# Minibinder mutations against an Aha1-like domain

The target is an Activator of Hsp90 ATPase homologue 1/2-like C-terminal domain-containing protein from Acidimicrobiales.

Target sequence: MSTFPSTPTGRVVTTGAGARLVIERTFKASIEDVWASLTEPDRLARWYGTLVGAARPGETVMVTMTAEEDAVAEPARILACDPPHRFVVEVGVQDPPWHLSVDLVETEGVTTMTFVQTLTDDVDVSDVGPGWEFYADRLTAALSGGVMPDWDADGYLDELSPHYARQRP

Starting binder sequence: SGEEYREILKKIYKEEGFTAKDIRILLRALKEIMKEYPGDSDEEIMERLQKKLEENGVPFDKENFDIEELRALAKMLSQ

A model of the two together, with the target as the first chain:
């Protein structure tokens, strides 16, 4: 039996500042190893896709999510980068662009990643939530050397969409 | 550069009224045309691009696009 999808950890948090998708994941890996997987092109290629450019604050890199059919390069503007703990990016050409942040904390050889996407009215969390859970499972597989999940065969959309649909802001 | 890529796409998004989906269709078409017909003239590229976008339901007016910007996008996509 497949162990995918992982039980979803994502939730929608609504405040006066608006709604956010928050996904927390833990990895049995050092913060340096997780950071490298999130930021180095040869590591990203294992689970996320390609990154071209210099990932420094104020710079824009080009990212392509190669697990997706017919993906094209998207611009990602680096707003903050504090290795090995945090980065913030704006992705895409839409207005507003997708605003994403990642924070890492390690305790006793276990790294916790907190991923946050600011939600705008044009984003259906029942679509993007399963997508990010899928990529989080791919990251786990890359860090562990395990089997990569398959979007269709492991049923990510059908299995996880109800979890996020109940939380639509 | 990544910033040049972003600026060109943002211009297209705002000035042509393209959605993000339309932008992706444009970029895929452009990548395919440059790969399939690397020796095409500017005029030939624009004609192929117009046809491909129309086939995908994207209104494309070649008079509103700068071929030098489109070639710059294509070069960056081949990275």
């Amino acid at each position: 039996m497949s162990t995918f999808p992982s039980t979803p950890t994502g939730r929608v948090v609504t405040t006066g500042a608006g709604a956010r998708l928050v996904i927390e994941r833990t990895f049995k890996a050092s913060i340096e190893d997780v950071w490298a997987s999130l930021t180095e092109p040869d590591r990203l290629a294992r689970w996320y896709g390609t990154l071209v450019g210099a990932a420094r604050p104020g710079e824009t890199v080009m990212v392509t999510m190669t697990a997706e059919e017919d993906a094209v390069a998207e611009p990602a503007r680096i707003l903050a980068c504090d290795p090995p703990h945090r980065f913030v990016v704006e992705v895409g050409v839409q207005d507003p662009p997708w605003h994403l942040s990642v924070d890492l904390v390690e305790t006793e050889g276990v790294t916790t990643m907190t991923f946050v996407q600011t939600l705008t009215d044009d984003v259906d969390v029942s679509d993007v939530g399963p997508g990010w859970e899928f990529y989080a499972d791919r990251l786990t597989a890359a860090l562990s050397g395990g089997v990569m999940p398959d979007w269709d065969a492991d049923g990510y959309l059908d299995e996880l969409s109800p979890h996020y649909a109940r939380q639509r802001p | 550069s990544g910033e040049e890529y972003r600026e060109i796409l943002k211009k297209i998004y705002k000035e042509e009224g393209f959605t993000a989906k339309d932008i992706r269709i444009l970029l895929r078409a452009l990548k395919e045309i440059m790969k399939e017909y690397p020796g095409d003239s500017d005029e030939e590229i624009m004609e192929r691009l117009q046809k491909k976008l129309e086939e995908n339901g994207v209104p494309f007016d070649k008079e509103n696009f700068d071929i030098e910007e489109l070639r710059a996008l294509a070069k960056m996509l081949s990275q």

Every structure and binding outcome here comes from computational prediction, and none has been measured.

## T19S and R28K

The first candidate mutates two binder residues. T19, in a loop, has no lasting contact with the target, while R28, on helix 2, lies against the target's D70 and V72 and hydrogen-bonds to the D70 backbone. Compared with the starting binder, the pair is predicted to enhance affinity, and it becomes the working design.

S19 also stays clear of the target. K28 gives up the backbone bond and V72 but forms a salt bridge with D70. That charge pairing is a plausible source of the gain, though neither mutation is tried alone.

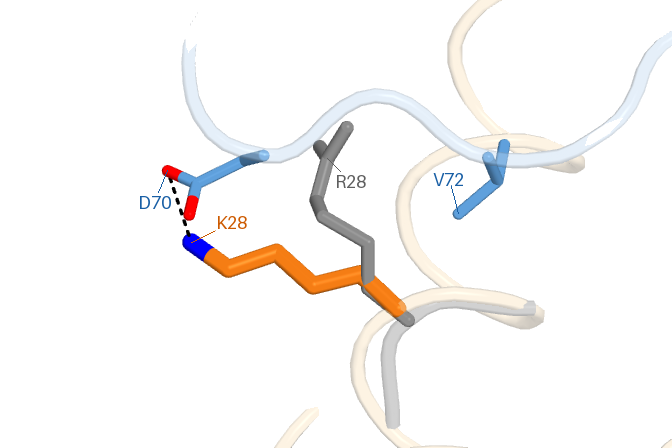
R28K beside the target's D70 and V72, with the old side chain gray, the new one orange and target residues blue. Dashes in these pictures mark polar contacts in a single prediction; the text follows the consensus of the predictions, so the two can differ.

## E3D and L9N

On the binder's helix 1, E3 hydrogen-bonds to the target's T60, and L9 rests on its P75 and V93. The E3D/L9N candidate shows sharply reduced predicted binding and is set aside.

No reliable bound arrangement emerges. Aspartate may be too short to reach T60, and asparagine puts a polar amide against nonpolar side chains, so either could be responsible.

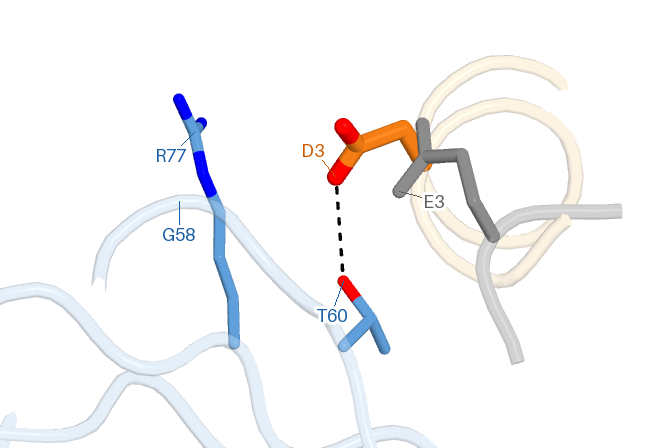
E3D with the target's G58, T60 and R77.

## Q79Y

The binder's last residue, Q79, only grazes the target's V52. In the prediction, Q79Y falls far below the working design.

Y79 does settle against V52, and the binder's K14, A20 and I23 gain contacts. However, its R6 leaves the target's T60, and its K10 and Y13 leave V93. Accommodating the ring may pull helix 1 out of place, so a new contact has to be weighed against changes across the interface.

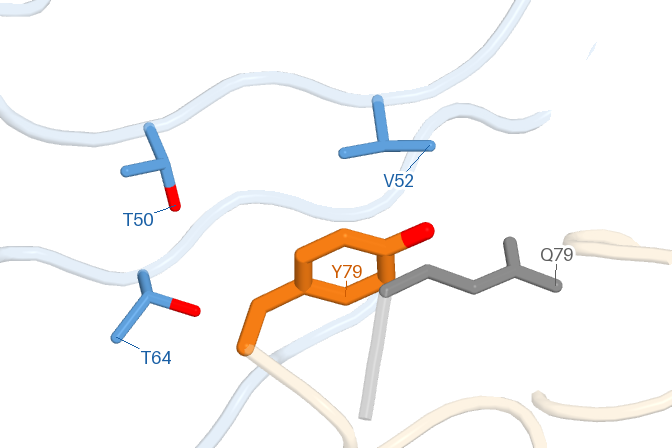
Q79Y with the target's T50, V52 and T64, the old binder overlaid on the new pose.

## K31F

K31, on the binder's helix 2, brushes the target's A71. Changing it to phenylalanine is predicted to reduce affinity greatly.

F31 finds no stable partner. Some contacts appear elsewhere, but the binder's E3 and R6 lose the target's T60, and its Y5 loses A73. The local contacts do not explain why helix 1 responds this way.

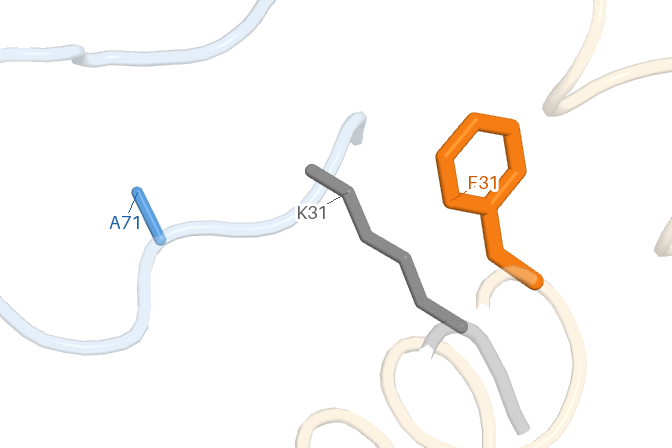
K31F near the target's A71.

## I23T

The binder's I23, also on helix 2, makes only glancing contact with the target's V93. The I23T candidate shows much weaker modelled binding.

It has no dependable docked pose, a large effect for so slight a contact. Isoleucine may help hold the binder's own helices together, which a smaller, more polar threonine would do less well.

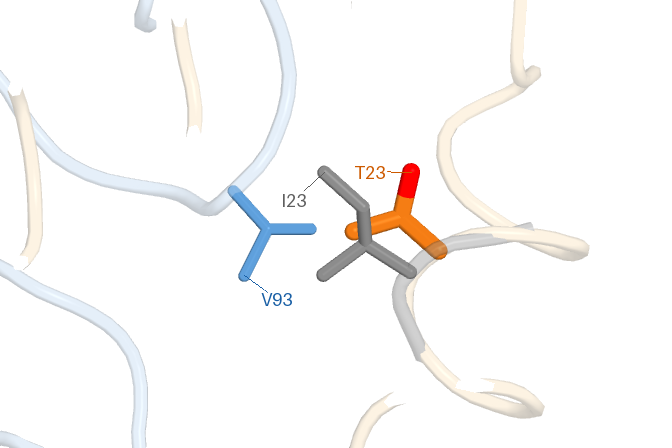
I23T near the target's V93.

## Y5A

Y5, on the binder's helix 1, lies across the target's M62, A73 and P75 and hydrogen-bonds to the A73 backbone. Y5A ranks far behind the working design in predicted binding.

A5 reaches only M62, and the binder's M76 loses its own contact with that residue. Tyrosine probably suits this spot because its ring covers a nonpolar patch while its hydroxyl can bond to the backbone. A methyl group replaces neither function.

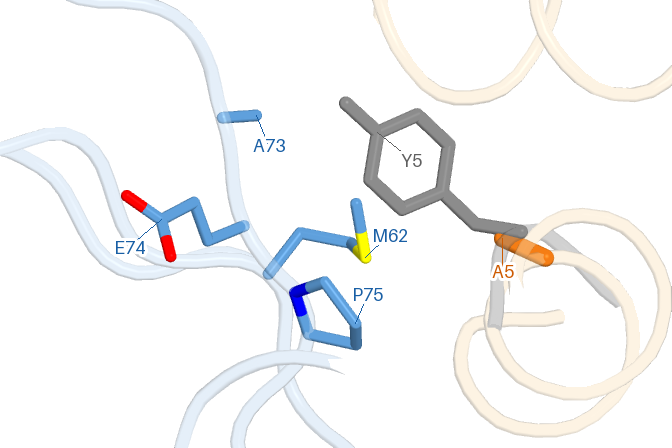
Y5A with the target's M62, A73, E74 and P75.

## A20R and K28T

On the binder's helix 2, A20 lightly touches the target's Q94, and K28 holds the salt bridge to D70. Together, A20R and K28T are predicted to preserve affinity at about the same level, and the working design is retained.

R20 forms a salt bridge with the target's E74 and leans on W98, while T28 only skims D70 and V72. One charge pair may compensate for the other, although the individual effects are unknown.

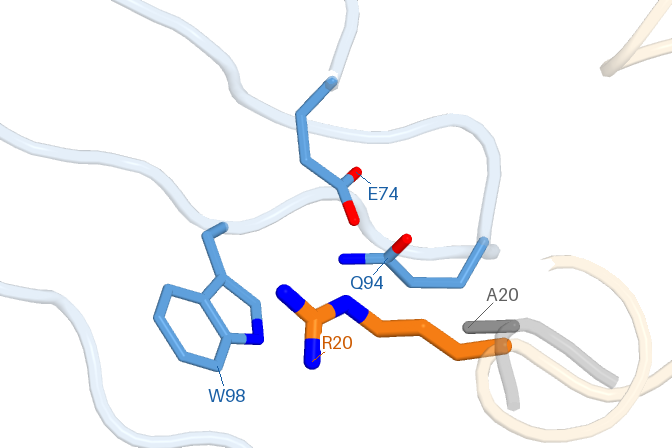
A20R with the target's E74, Q94 and W98.

## Y5Q and K28F

This candidate replaces both the binder's Y5, which covers the target's M62, A73 and P75, and its K28, which pairs with D70. It shows a steep drop in computed binding.

The prediction cannot place it convincingly on the target. Glutamine can hydrogen-bond but has no ring, and phenylalanine offers D70 no charge. Losing Y5 could be enough, given Y5A, but the two effects are not separated.

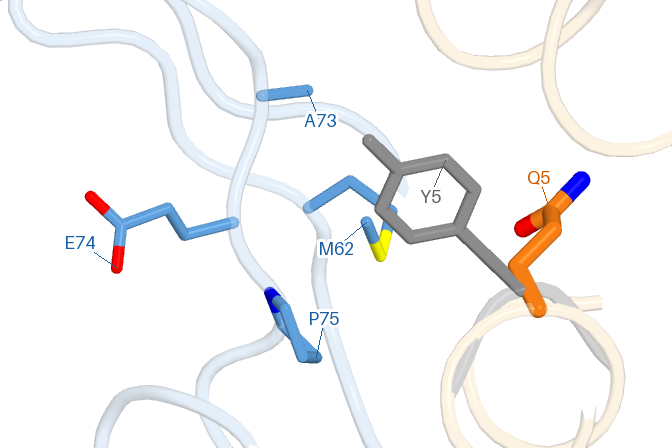
Y5Q with the target's M62, A73, E74 and P75.

## M76V

M76, on the binder's helix 4, sits against the target's M62. With M76V, predicted binding lies well below that of the working design.

V76 still touches M62, but the target's V93 now meets the binder's I23 and R24 in place of K10 and Y13. The short, branched valine may keep its contact only by changing how the binder sits, whereas methionine has length and flexibility.

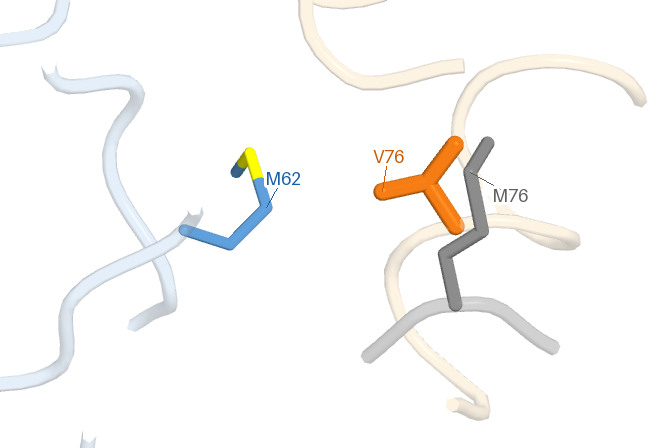
M76V beside the target's M62.

## Y13K and L77F

Y13, on the binder's helix 1, rests against the target's V93 and Q94 and hydrogen-bonds to the D95 backbone. L77, on helix 4, grazes the target's M62, V72 and A73. Y13K with L77F is predicted to reduce affinity substantially.

K13 bonds to the V93 backbone, and F77 presses against A73. The binder's L9 and K10 lose V93, while its A20 and I23 move in. The cost could come from the new charge, the added bulk or both.

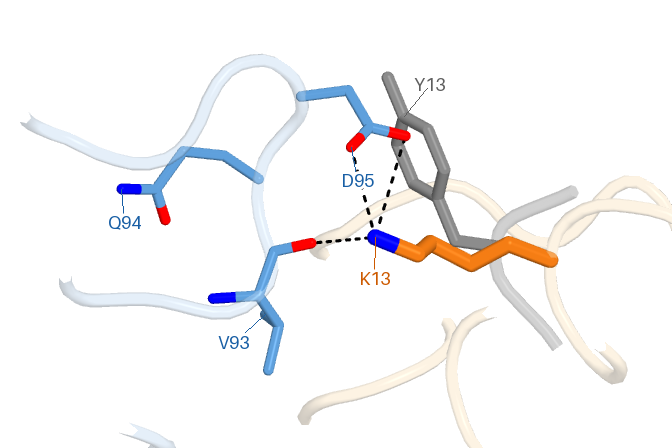
Y13K with the target's V93, Q94 and D95.

## R24E and K31R

On the binder's helix 2, R24 lies against the target's V72, and K31 just reaches A71. The R24E/K31R candidate shows far poorer predicted binding.

No trustworthy complex is found. Glutamate at position 24 would bring negative charge near the target's D70 and E74, and R24 forms a salt bridge with E74 in the starting design. Repulsion is a reasonable guess, but K31R may contribute too.

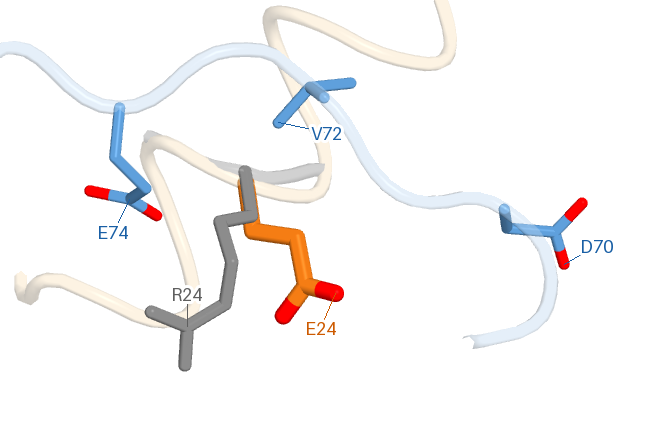
R24E with the target's D70, V72 and E74, the variant overlaid on the earlier design's pose.

## R6P

R6, on the binder's helix 1, contacts the target's T60 and P75, with its positive charge close to that of the target's R77. R6P trails the working design by a wide margin in the prediction.

Its position on the target becomes uncertain. Proline removes the like charge, but it lacks the backbone NH that a helix needs and probably distorts the segment carrying the binder's E3, Y5 and L9.

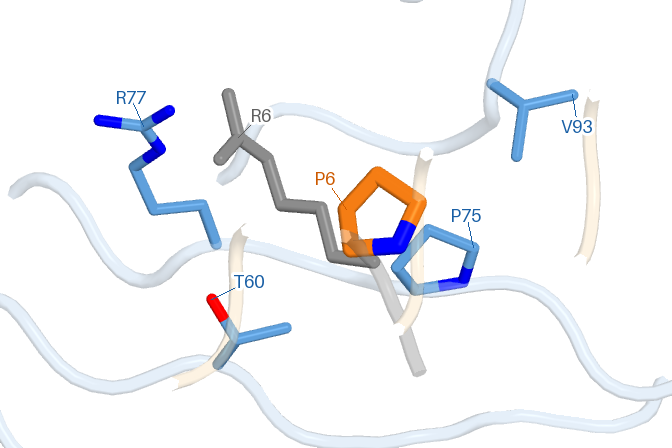
R6P with the target's T60, P75, R77 and V93.

## K28H

Here the binder's K28, the salt-bridge partner of the target's D70, is mutated alone. K28H is predicted to reduce affinity, and lysine stays.

H28 makes only faint contact with D70 and V72, and the binder's Y13 loses the target's V93. Histidine is shorter and mostly uncharged at neutral pH, so the result supports a role for the salt bridge. Unlike the A20R/K28T candidate, this one has no replacement charge pair.

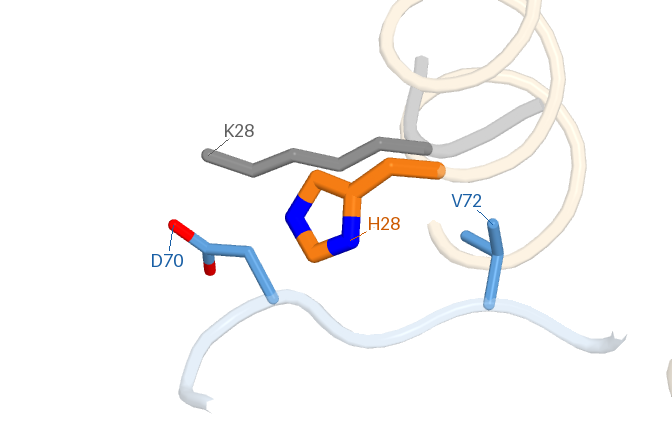
K28H with the target's D70 and V72.

## Y13Q

This candidate changes only the binder's Y13, which meets the target's V93 and Q94 and the backbone of D95. It shows essentially unchanged predicted binding, and the working design keeps its tyrosine.

Q13 hydrogen-bonds to the V93 backbone, while the binder's A20 and I23 take over from L9 and K10 against V93. The ring therefore seems dispensable. Y13K/L77F rearranges similarly, so its loss more likely reflects the lysine itself or F77.

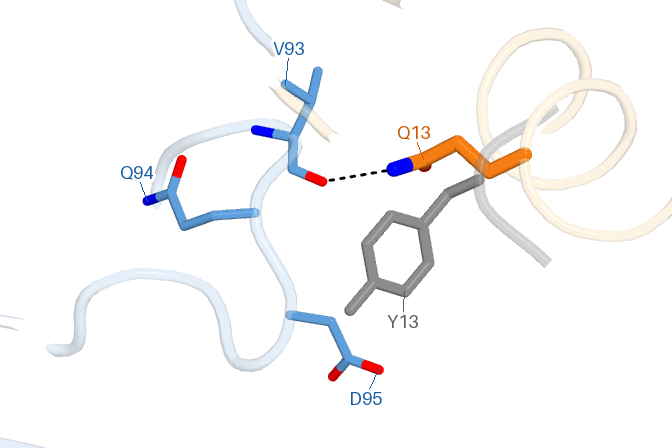
Y13Q with the target's V93, Q94 and D95.

## K28Y and Q79L

The binder's K28 pairs with the target's D70, and its Q79 sits at the edge of V52. The K28Y/Q79L candidate stands far below the working design in computed binding.

Y28 lies against D70 and V72 without a salt bridge, and L79 contacts V52. As with Q79Y, the binder's R6 leaves the target's T60, and its K10 and Y13 leave V93. The repetition suggests that closer packing at V52 displaces helix 1, though the lost charge may also matter.

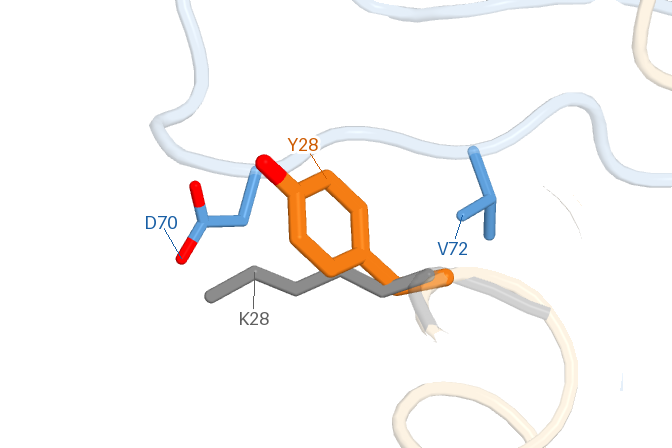
K28Y with the target's D70 and V72.

## E3V

The binder's E3 hydrogen-bonds to the target's T60, on a strand. E3V is predicted to weaken affinity severely.

V3 makes no persistent contact, and the binder shifts. Its Y5 abandons the target's M62 and A73 for T60, and a new salt bridge from its K14 to D95 does not make up the loss. Glutamate's hydrogen bond, which a valine side chain cannot form, may keep helix 1 in register.

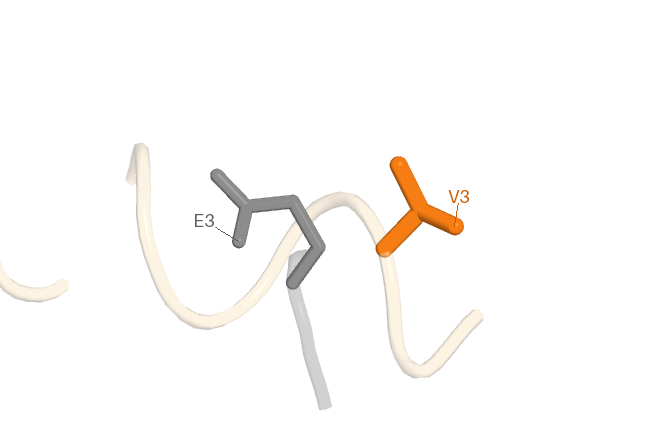
E3V, with the old binder overlaid on the new pose and no target residue near enough to draw.

## R6Y

The binder's R6 rests on the target's T60 and P75, near the like-charged R77. The R6Y candidate shows improved predicted binding and becomes the working design.

Y6 lies against the target's P75, R77 and V93. Farther along helix 1, the binder's K10 gains a hydrogen bond to the V93 backbone, and its K14 gains a salt bridge with D95. Tyrosine probably relieves charge repulsion and adds a broad packing surface while, unlike proline, preserving the helix.

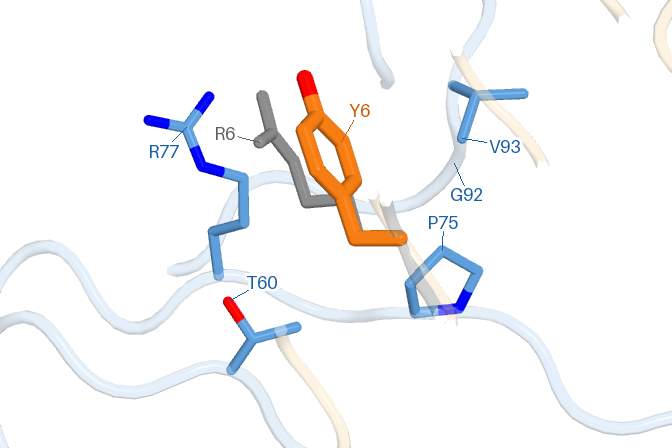
R6Y with the target's T60, P75, R77, G92 and V93.

## What this target wants from a binder

The best design carries R6Y, T19S and R28K. It is predicted to bind far better than the starting binder, with a confidently modelled interface.

Final binder sequence: SGEEYYEILKKIYKEEGFSAKDIRILLKALKEIMKEYPGDSDEEIMERLQKKLEENGVPFDKENFDIEELRALAKMLSQ

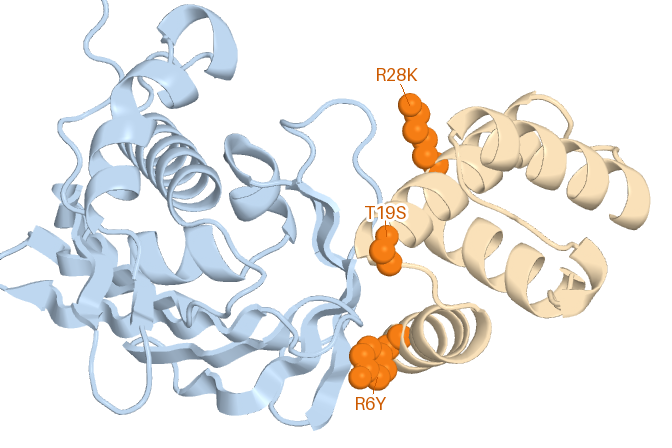
The whole final complex, with the target pale blue, the binder pale orange and the side chains that differ from the start as orange spheres.

The predictions favor an intact helix 1 carrying much of the interface. The binder's Y5, Y6 and L9 supply aromatic and nonpolar surface to the target's M62, A73, P75 and V93, and its E3 provides a long hydrogen-bonding side chain for T60. Position 13 accepts tyrosine or glutamine, either of which bonds to the backbone of the target's V93–D95 loop.

Around this patch, the predictions favor positive charges facing the target's acidic residues: the binder's K10 and K14 at D95, R24 at E74 and K28 at D70. The binder's R24 and L27 also cover the target's V72, and its long, flexible M76 reaches M62.

They disfavor proline or a positive charge at binder position 6, loss of the ring at 5, and valine at 3 or 76. An acid at 24 is suspect, though tried only in a pair. Positions that hardly touch the target also call for care, since threonine at 23, phenylalanine at 31 and tyrosine at 79 each carry a large predicted cost.